Editing a minibinder against demethyldecarbamoylnovobiocin O-methyltransferase

The target is demethyldecarbamoylnovobiocin O-methyltransferase from Mycobacterium simulans.

Target sequence: MFNDVRPFTLTSKSMAFALYQAVNYIVANDISGAIVECGVAGGGSMMLAATTLLARDRRDRDLFLFDTFDWSFENPTYHDGFAGTPDRLARTPGSNTQPQGVGVNDVAARMATTGYPTRQIRLVRGMVQDTLAVTDTGDVAILRLDTDFYESTLCELETLYPRLVPGGVLILDDYGKLKGATAAADEYFAHCQDPPLLHRIETQGRIATKPTPRAPAT

Starting binder sequence: MSDRIKITTMTPAKAAFIKRLAELVADGKMPEEVFLEIGYNIQNAPSDEEARRIFEEQLARFRRESA

Modelled complex:
Amino acid sequence: MFNDVRPFTLTSKSMAFALYQAVNYIVANDISGAIVECGVAGGGSMMLAATTLLARDRRDRDLFLFDTFDWSFENPTYHDGFAGTPDRLARTPGSNTQPQGVGVNDVAARMATTGYPTRQIRLVRGMVQDTLAVTDTGDVAILRLDTDFYESTLCELETLYPRLVPGGVLILDDYGKLKGATAAADEYFAHCQDPPLLHRIETQGRIATKPTPRAPAT
Amino acid sequence: MSDRIKITTMTPAKAAFIKRLAELVADGKMPEEVFLEIGYNIQNAPSDEEARRIFEEQLARFRRESA
């Protein structure tokens, strides 16, 4: 992690450290599955995941990067704010503007610089509401969600959380920061039989380990 | 040939075709596994023209085989 990132450095360092530790954890415990991020911006988090895997001499996990890879935003719902929620809240710089919606070819080039096997890296361009249902990730060991809004976050949880293996790691970048993402997570887990314990990363953001389902009573 | 990172692009036209297939699944007229197969092929198509051709041909094939 370079020391030239000035705005919100502590929050960014804490979120980066959470992912770094999650990668070390899944390697140390042989937790199977891909690493999946929805909302990748310039690719920094997934580059960190790739370099951490390489430092642990691991090359065999698929890395899935879901983003529009442009300036496109989903339309906010009423869960994303009050009636008449300003477009600026939907475009908060810490949500979809980091760093300026870097294009898909630029992110691919950045990922290639890590030296992680290119055949294991998958960029899926489009709105997650459109892409997730027809993209087979296989089992997921780490699921990192950073798409800011209620509709996308709920879609990601409904589609991808079932693929997260027991003992796998969920990271919610926007929980407690953005109302829509928080509401989607709260709604989804309210209907979950074995909801995870969401640990706070700092002032916002959450990390959890997916619990092992309870065995049926005999 | 370079070992390029795979990039899959979901365009508005592809999404519209896939949504029409999702409606068939919701109506009980298409099995989920058929939806996933055709949807995957549409998403991976190199152009919207090819995606349309895949949608039309594979949907028609499904309807003939399920009739």

All structures and binding effects described here are computed predictions, and none has been measured.

1. Problem: The starting design is the first baseline. Its loop residue Ile5 nestles among the target's Ala108, Met111, Ala112, Thr118 and Ile121. What does the edit I5Y do? Solution: It is predicted to be strongly deleterious. The variant has no reliable bound arrangement, so its contacts are unknown. Tyrosine's broad, rigid ring may be too large for this mostly nonpolar pocket.

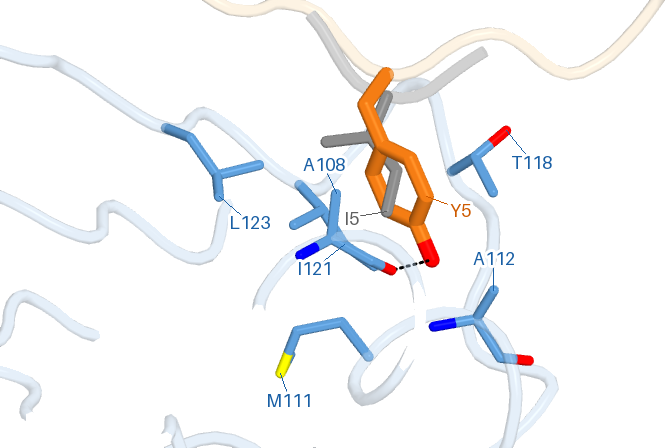
I5Y near target Ala108, Met111, Ala112, Thr118, Ile121 and Leu123, with the old side chain gray, the new one orange and target residues blue. These views use one predicted model apiece and draw its polar contacts as dashes; a bond that most other predictions lack is treated as absent in the text.

2. Problem: Thr8, in the binder's strand, forms backbone hydrogen bonds with the target's Leu123 and Arg125. How does T8I fare? Solution: The modelled interaction gets stronger, and this variant becomes the baseline. Ile8 keeps the backbone bonds and adds contact with the target's Val124. Isoleucine shares threonine's strand-friendly branch at the beta carbon, but probably offers valine a better nonpolar surface.

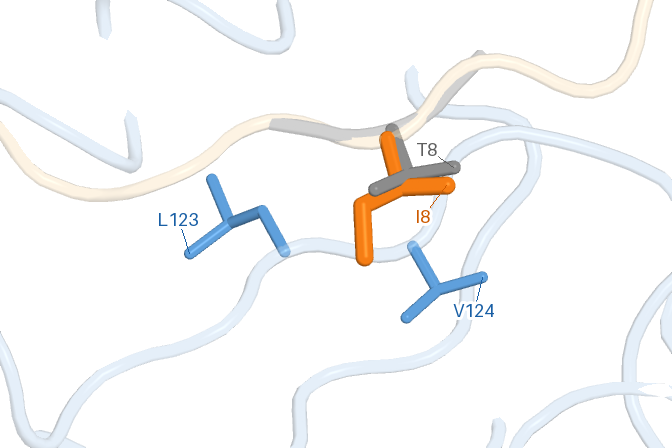
T8I beside target Leu123 and Val124.

3. Problem: In the current baseline, Lys19 of the binder's first helix only grazes the target's Asp130. What follows from K19R? Solution: The edit is predicted to be neutral and is not kept. Arg19 forms a salt bridge with Asp130, but such a pairing may gain little when both charges are already well served by water.

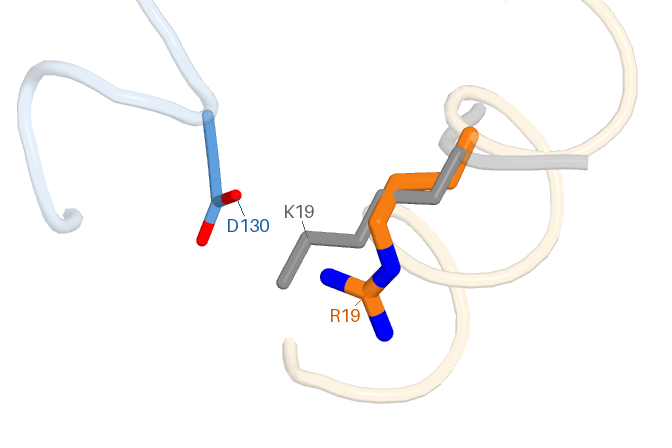
K19R beside target Asp130.

4. Problem: Phe35, in the binder's second helix, rests against the target's Val134. What is the effect of F35M? Solution: It is predicted to be beneficial and joins the baseline. Met35 has no lasting contact with the target, but neighboring binder residue Leu36 now meets the target's Ala133. Replacing a stiff ring with a flexible chain may let the helix settle more comfortably.

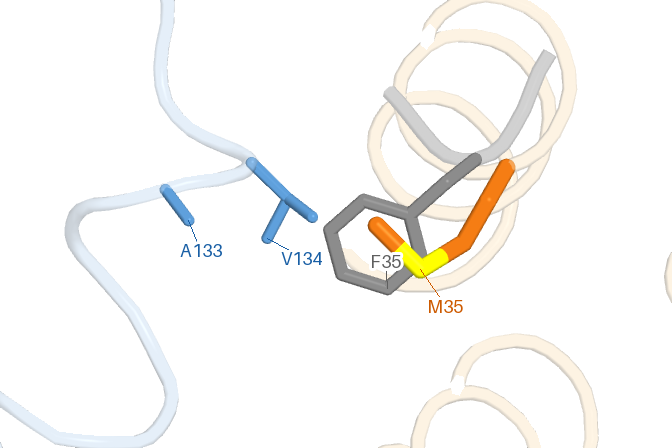
F35M near target Ala133 and Val134.

5. Problem: The binder's strand residue Ile7 lies against the target's Val104 and Leu123. How does I7M compare? Solution: The modelled interaction gets much weaker, so the baseline stands. Met7 reaches Val104 but loses Leu123. Both side chains are nonpolar, which suggests that isoleucine's compact, branched shape matters here.

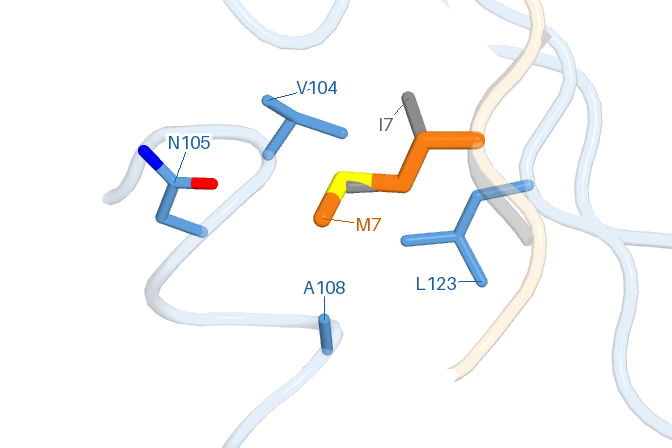
I7M near target Val104, Asn105, Ala108 and Leu123.

6. Problem: Ala15, in the binder's first helix, touches the target's Asp130. What happens with A15L? Solution: The predicted effect is neutral, and alanine stays. Leu15 still touches Asp130, while the binder's Tyr40 gains contact with the target's Asp136. There seems to be room for leucine, but a charged neighbor probably offers little reward for extra hydrocarbon.

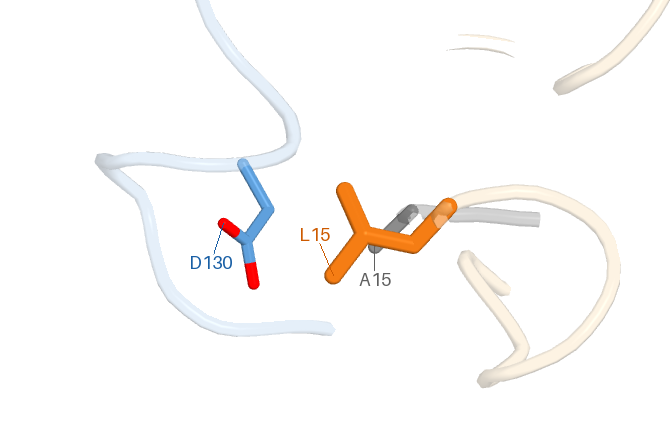
A15L beside target Asp130.

7. Problem: The binder's Ile5 occupies the pocket formed by target Ala108, Met111, Ala112, Thr118 and Ile121. What does I5G do? Solution: The modelled interaction gets far weaker, and the edit is dropped. Gly5 merely brushes the target's Thr118, Ile121 and Leu123, and binder Asp3 loses its backbone hydrogen bond to Thr118. New hydrogen bonds, from binder Arg4 to target Asn105 and between the backbones of binder Lys6 and target Ile121, apparently cannot make up for an empty pocket and a looser loop.

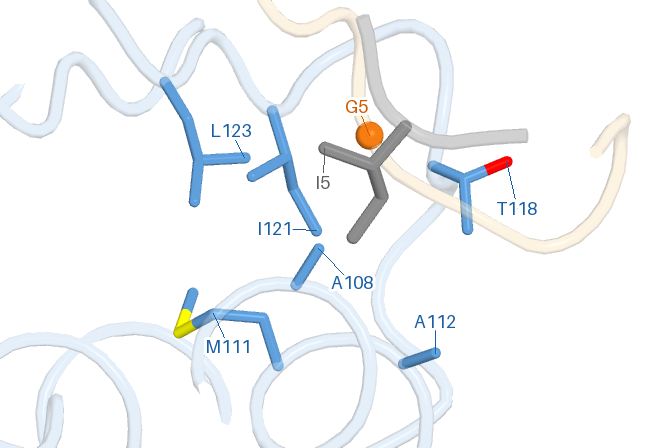
I5G near target Ala108, Met111, Ala112, Thr118, Ile121 and Leu123.

8. Problem: Met10, in the binder's strand, pairs its backbone with the target's Arg125 and leans on Asp130 and Thr131. How does M10Q fare? Solution: It is predicted to be strongly deleterious and is not kept. Gln10 retains those contacts and adds a hydrogen bond to the Asp130 backbone, while binder Leu36 loses target Ala133. Stripping water from a polar amide may cost more than the new bond repays.

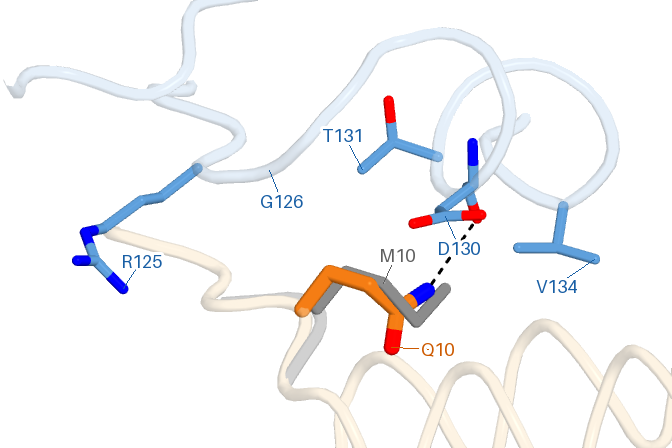
M10Q near target Arg125, Gly126, Asp130, Thr131 and Val134.

9. Problem: In the binder's loop, Arg4 skims the target's Thr118, and Ile5 fills the pocket beside it. What do R4Y and I5E do together? Solution: The pair is predicted to be highly deleterious, leaving the baseline unchanged. No dependable complex emerges. Burying glutamate's charge among nonpolar residues is a plausible cause, although neither edit is tested alone.

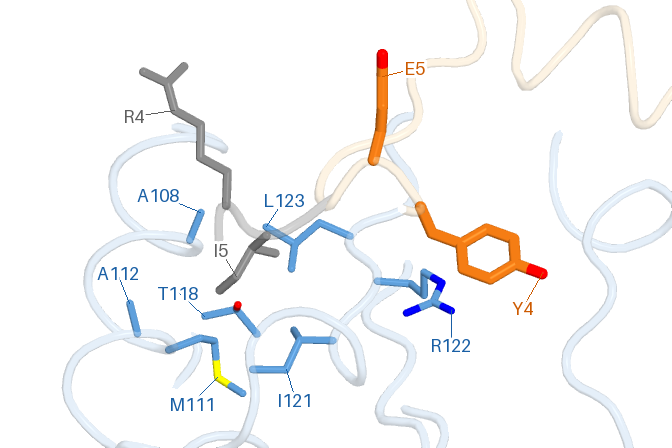
R4Y and I5E laid onto the earlier design's pose, near target Ala108, Met111, Ala112, Thr118, Ile121, Arg122 and Leu123.

10. Problem: The binder's strand residue Lys6 lies along the target's Arg122 and pairs its backbone with Leu123. What comes of K6Q? Solution: The modelled interaction is about as strong as before, so lysine remains. Gln6 preserves the backbone bond and hydrogen-bonds to Arg122. The shared backbone pairing may matter more than the choice between these side chains.

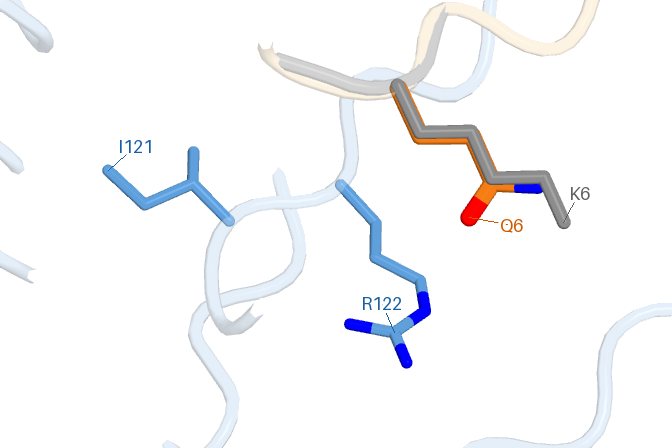
K6Q near target Ile121 and Arg122.

11. Problem: The binder's Ile8 touches the target's Val124 and forms backbone bonds with Leu123 and Arg125. How does I8L compare? Solution: The modelled interaction gets weaker, and isoleucine stays. Leu8 has the same partners, so contacts alone do not explain the loss. Leucine branches farther from the backbone and may support the strand less well.

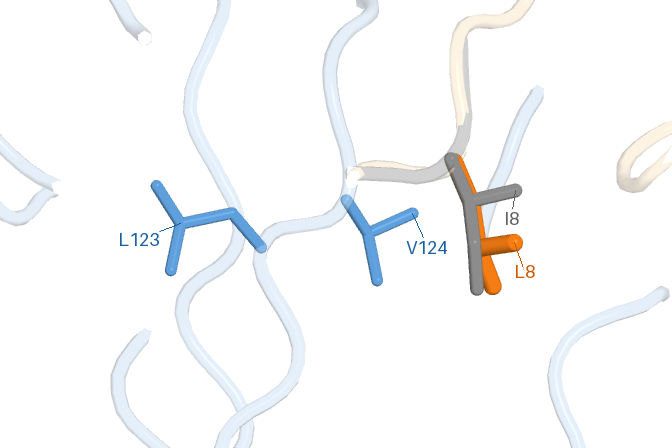
I8L beside target Leu123 and Val124.

12. Problem: Gly39, in the binder's second helix, makes only glancing contact with the target's Val134. What is the result of G39M? Solution: The edit is predicted to be severely deleterious and is discarded. The variant cannot be placed on the target with confidence. The helix probably passes too close to Val134 to leave room for a long side chain.

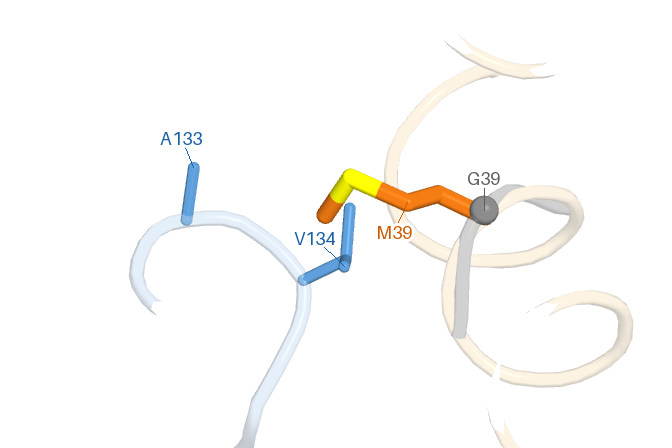
G39M laid onto the earlier design's pose, near target Ala133 and Val134.

13. Problem: The binder's Ile8 meets target Val124, while Gln43 in its second helix touches Val134 and hydrogen-bonds to Thr135. How do I8S and Q43I fare together? Solution: They are predicted to be deleterious, and neither is kept. Ser8 retains the backbone bonds and the Val124 contact. Ile43 touches target Thr131 and Val134 but lacks the Thr135 bond, and binder Leu36 loses target Ala133. Either serine's smaller, unbranched side chain or the missing hydrogen bond could contribute, and this variant cannot separate them.

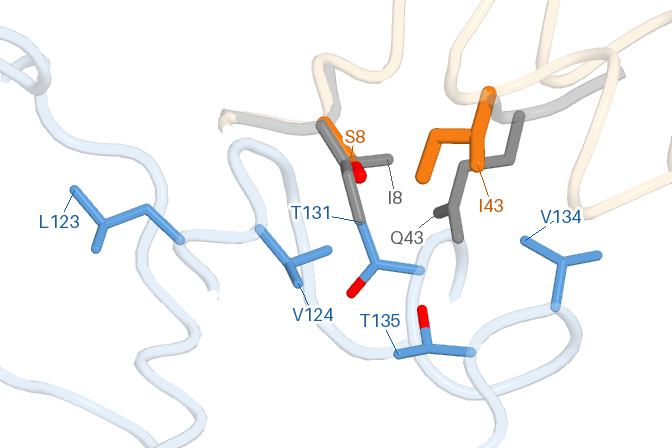
I8S and Q43I near target Leu123, Val124, Thr131, Val134 and Thr135.

14. Problem: The binder's Ile7 spans the target's Val104 and Leu123. What does I7A do? Solution: The modelled interaction gets much weaker, so Ile7 stays. Ala7 scarcely reaches either residue. Binder Lys6 also loses its contact with Arg122 and its backbone bond to Leu123, and binder Ile8 loses Val124. Taken with I7M, this suggests that a sizeable, branched side chain here holds the strand in place.

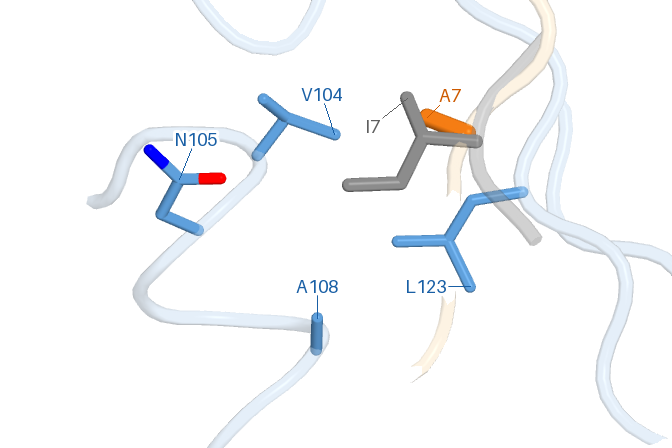
I7A near target Val104, Asn105, Ala108 and Leu123.

15. Problem: Glu23, in the binder's first helix, has no persistent contact with the target, and Tyr40, in the second, lightly brushes target Val134 and Asp136. What do E23A and Y40Q do together? Solution: The pair is predicted to be beneficial, and both edits enter the baseline. Ala23 remains clear of the target, and Gln40 brushes the same residues, so contacts do not explain the gain. Both new residues suit helices and might steady the binder, but neither can be credited alone.

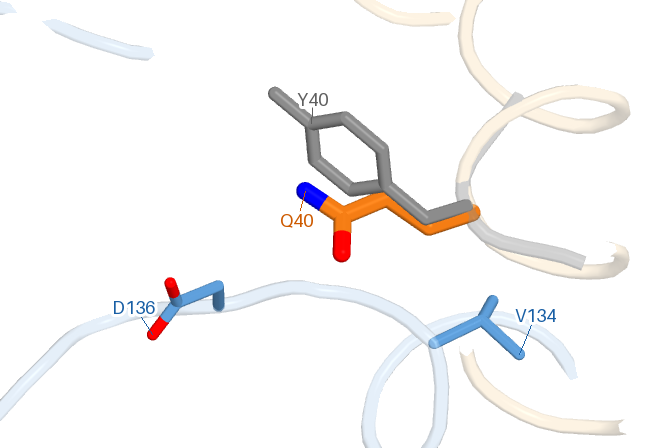
Y40Q near target Val134 and Asp136.

The best design overall is variant 15, which carries T8I, E23A, F35M and Y40Q. Its modelled interaction is much stronger than that of the starting design, and its interface is predicted with confidence.

Final binder sequence: MSDRIKIITMTPAKAAFIKRLAALVADGKMPEEVMLEIGQNIQNAPSDEEARRIFEEQLARFRRESA

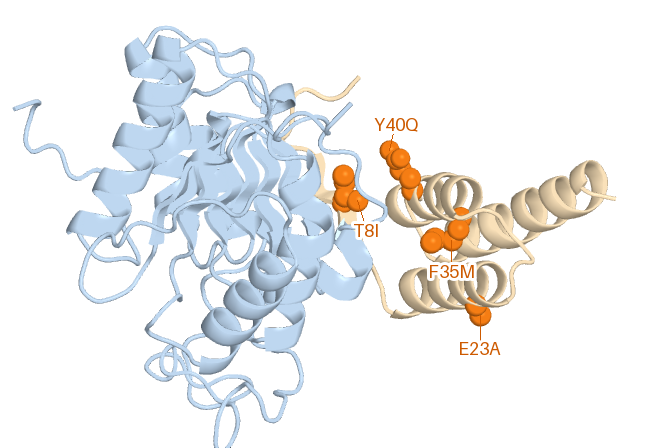
The whole final complex, with the target pale blue, the binder pale orange and side chains that differ from the start as orange spheres.

For this target, the predictions favor a binder strand whose backbone pairs with Leu123 and Arg125, anchored by well-fitted nonpolar side chains. On the binder, they favor Ile5 in the pocket around target Met111, Ile7 against target Val104, Ile8 against target Val124, and Met10 over target Asp130 and Thr131. They disfavor a large ring, glycine and probably a charge at position 5, methionine or alanine at 7, leucine at 8, and glutamine at 10.

The binder's helices complete the modelled interface, with Ile18 and Gln43 on target Val134, Leu36 on Ala133, and Gln43 bonded to Thr135. Here the predictions favor glycine over a long side chain at 39, methionine over phenylalanine at 35, and Ala23 with Gln40 as a pair. Binder positions 6, 15 and 19 tolerate the edits tried. Overall, the predictions favor close nonpolar fit over added hydrogen bonds or salt bridges.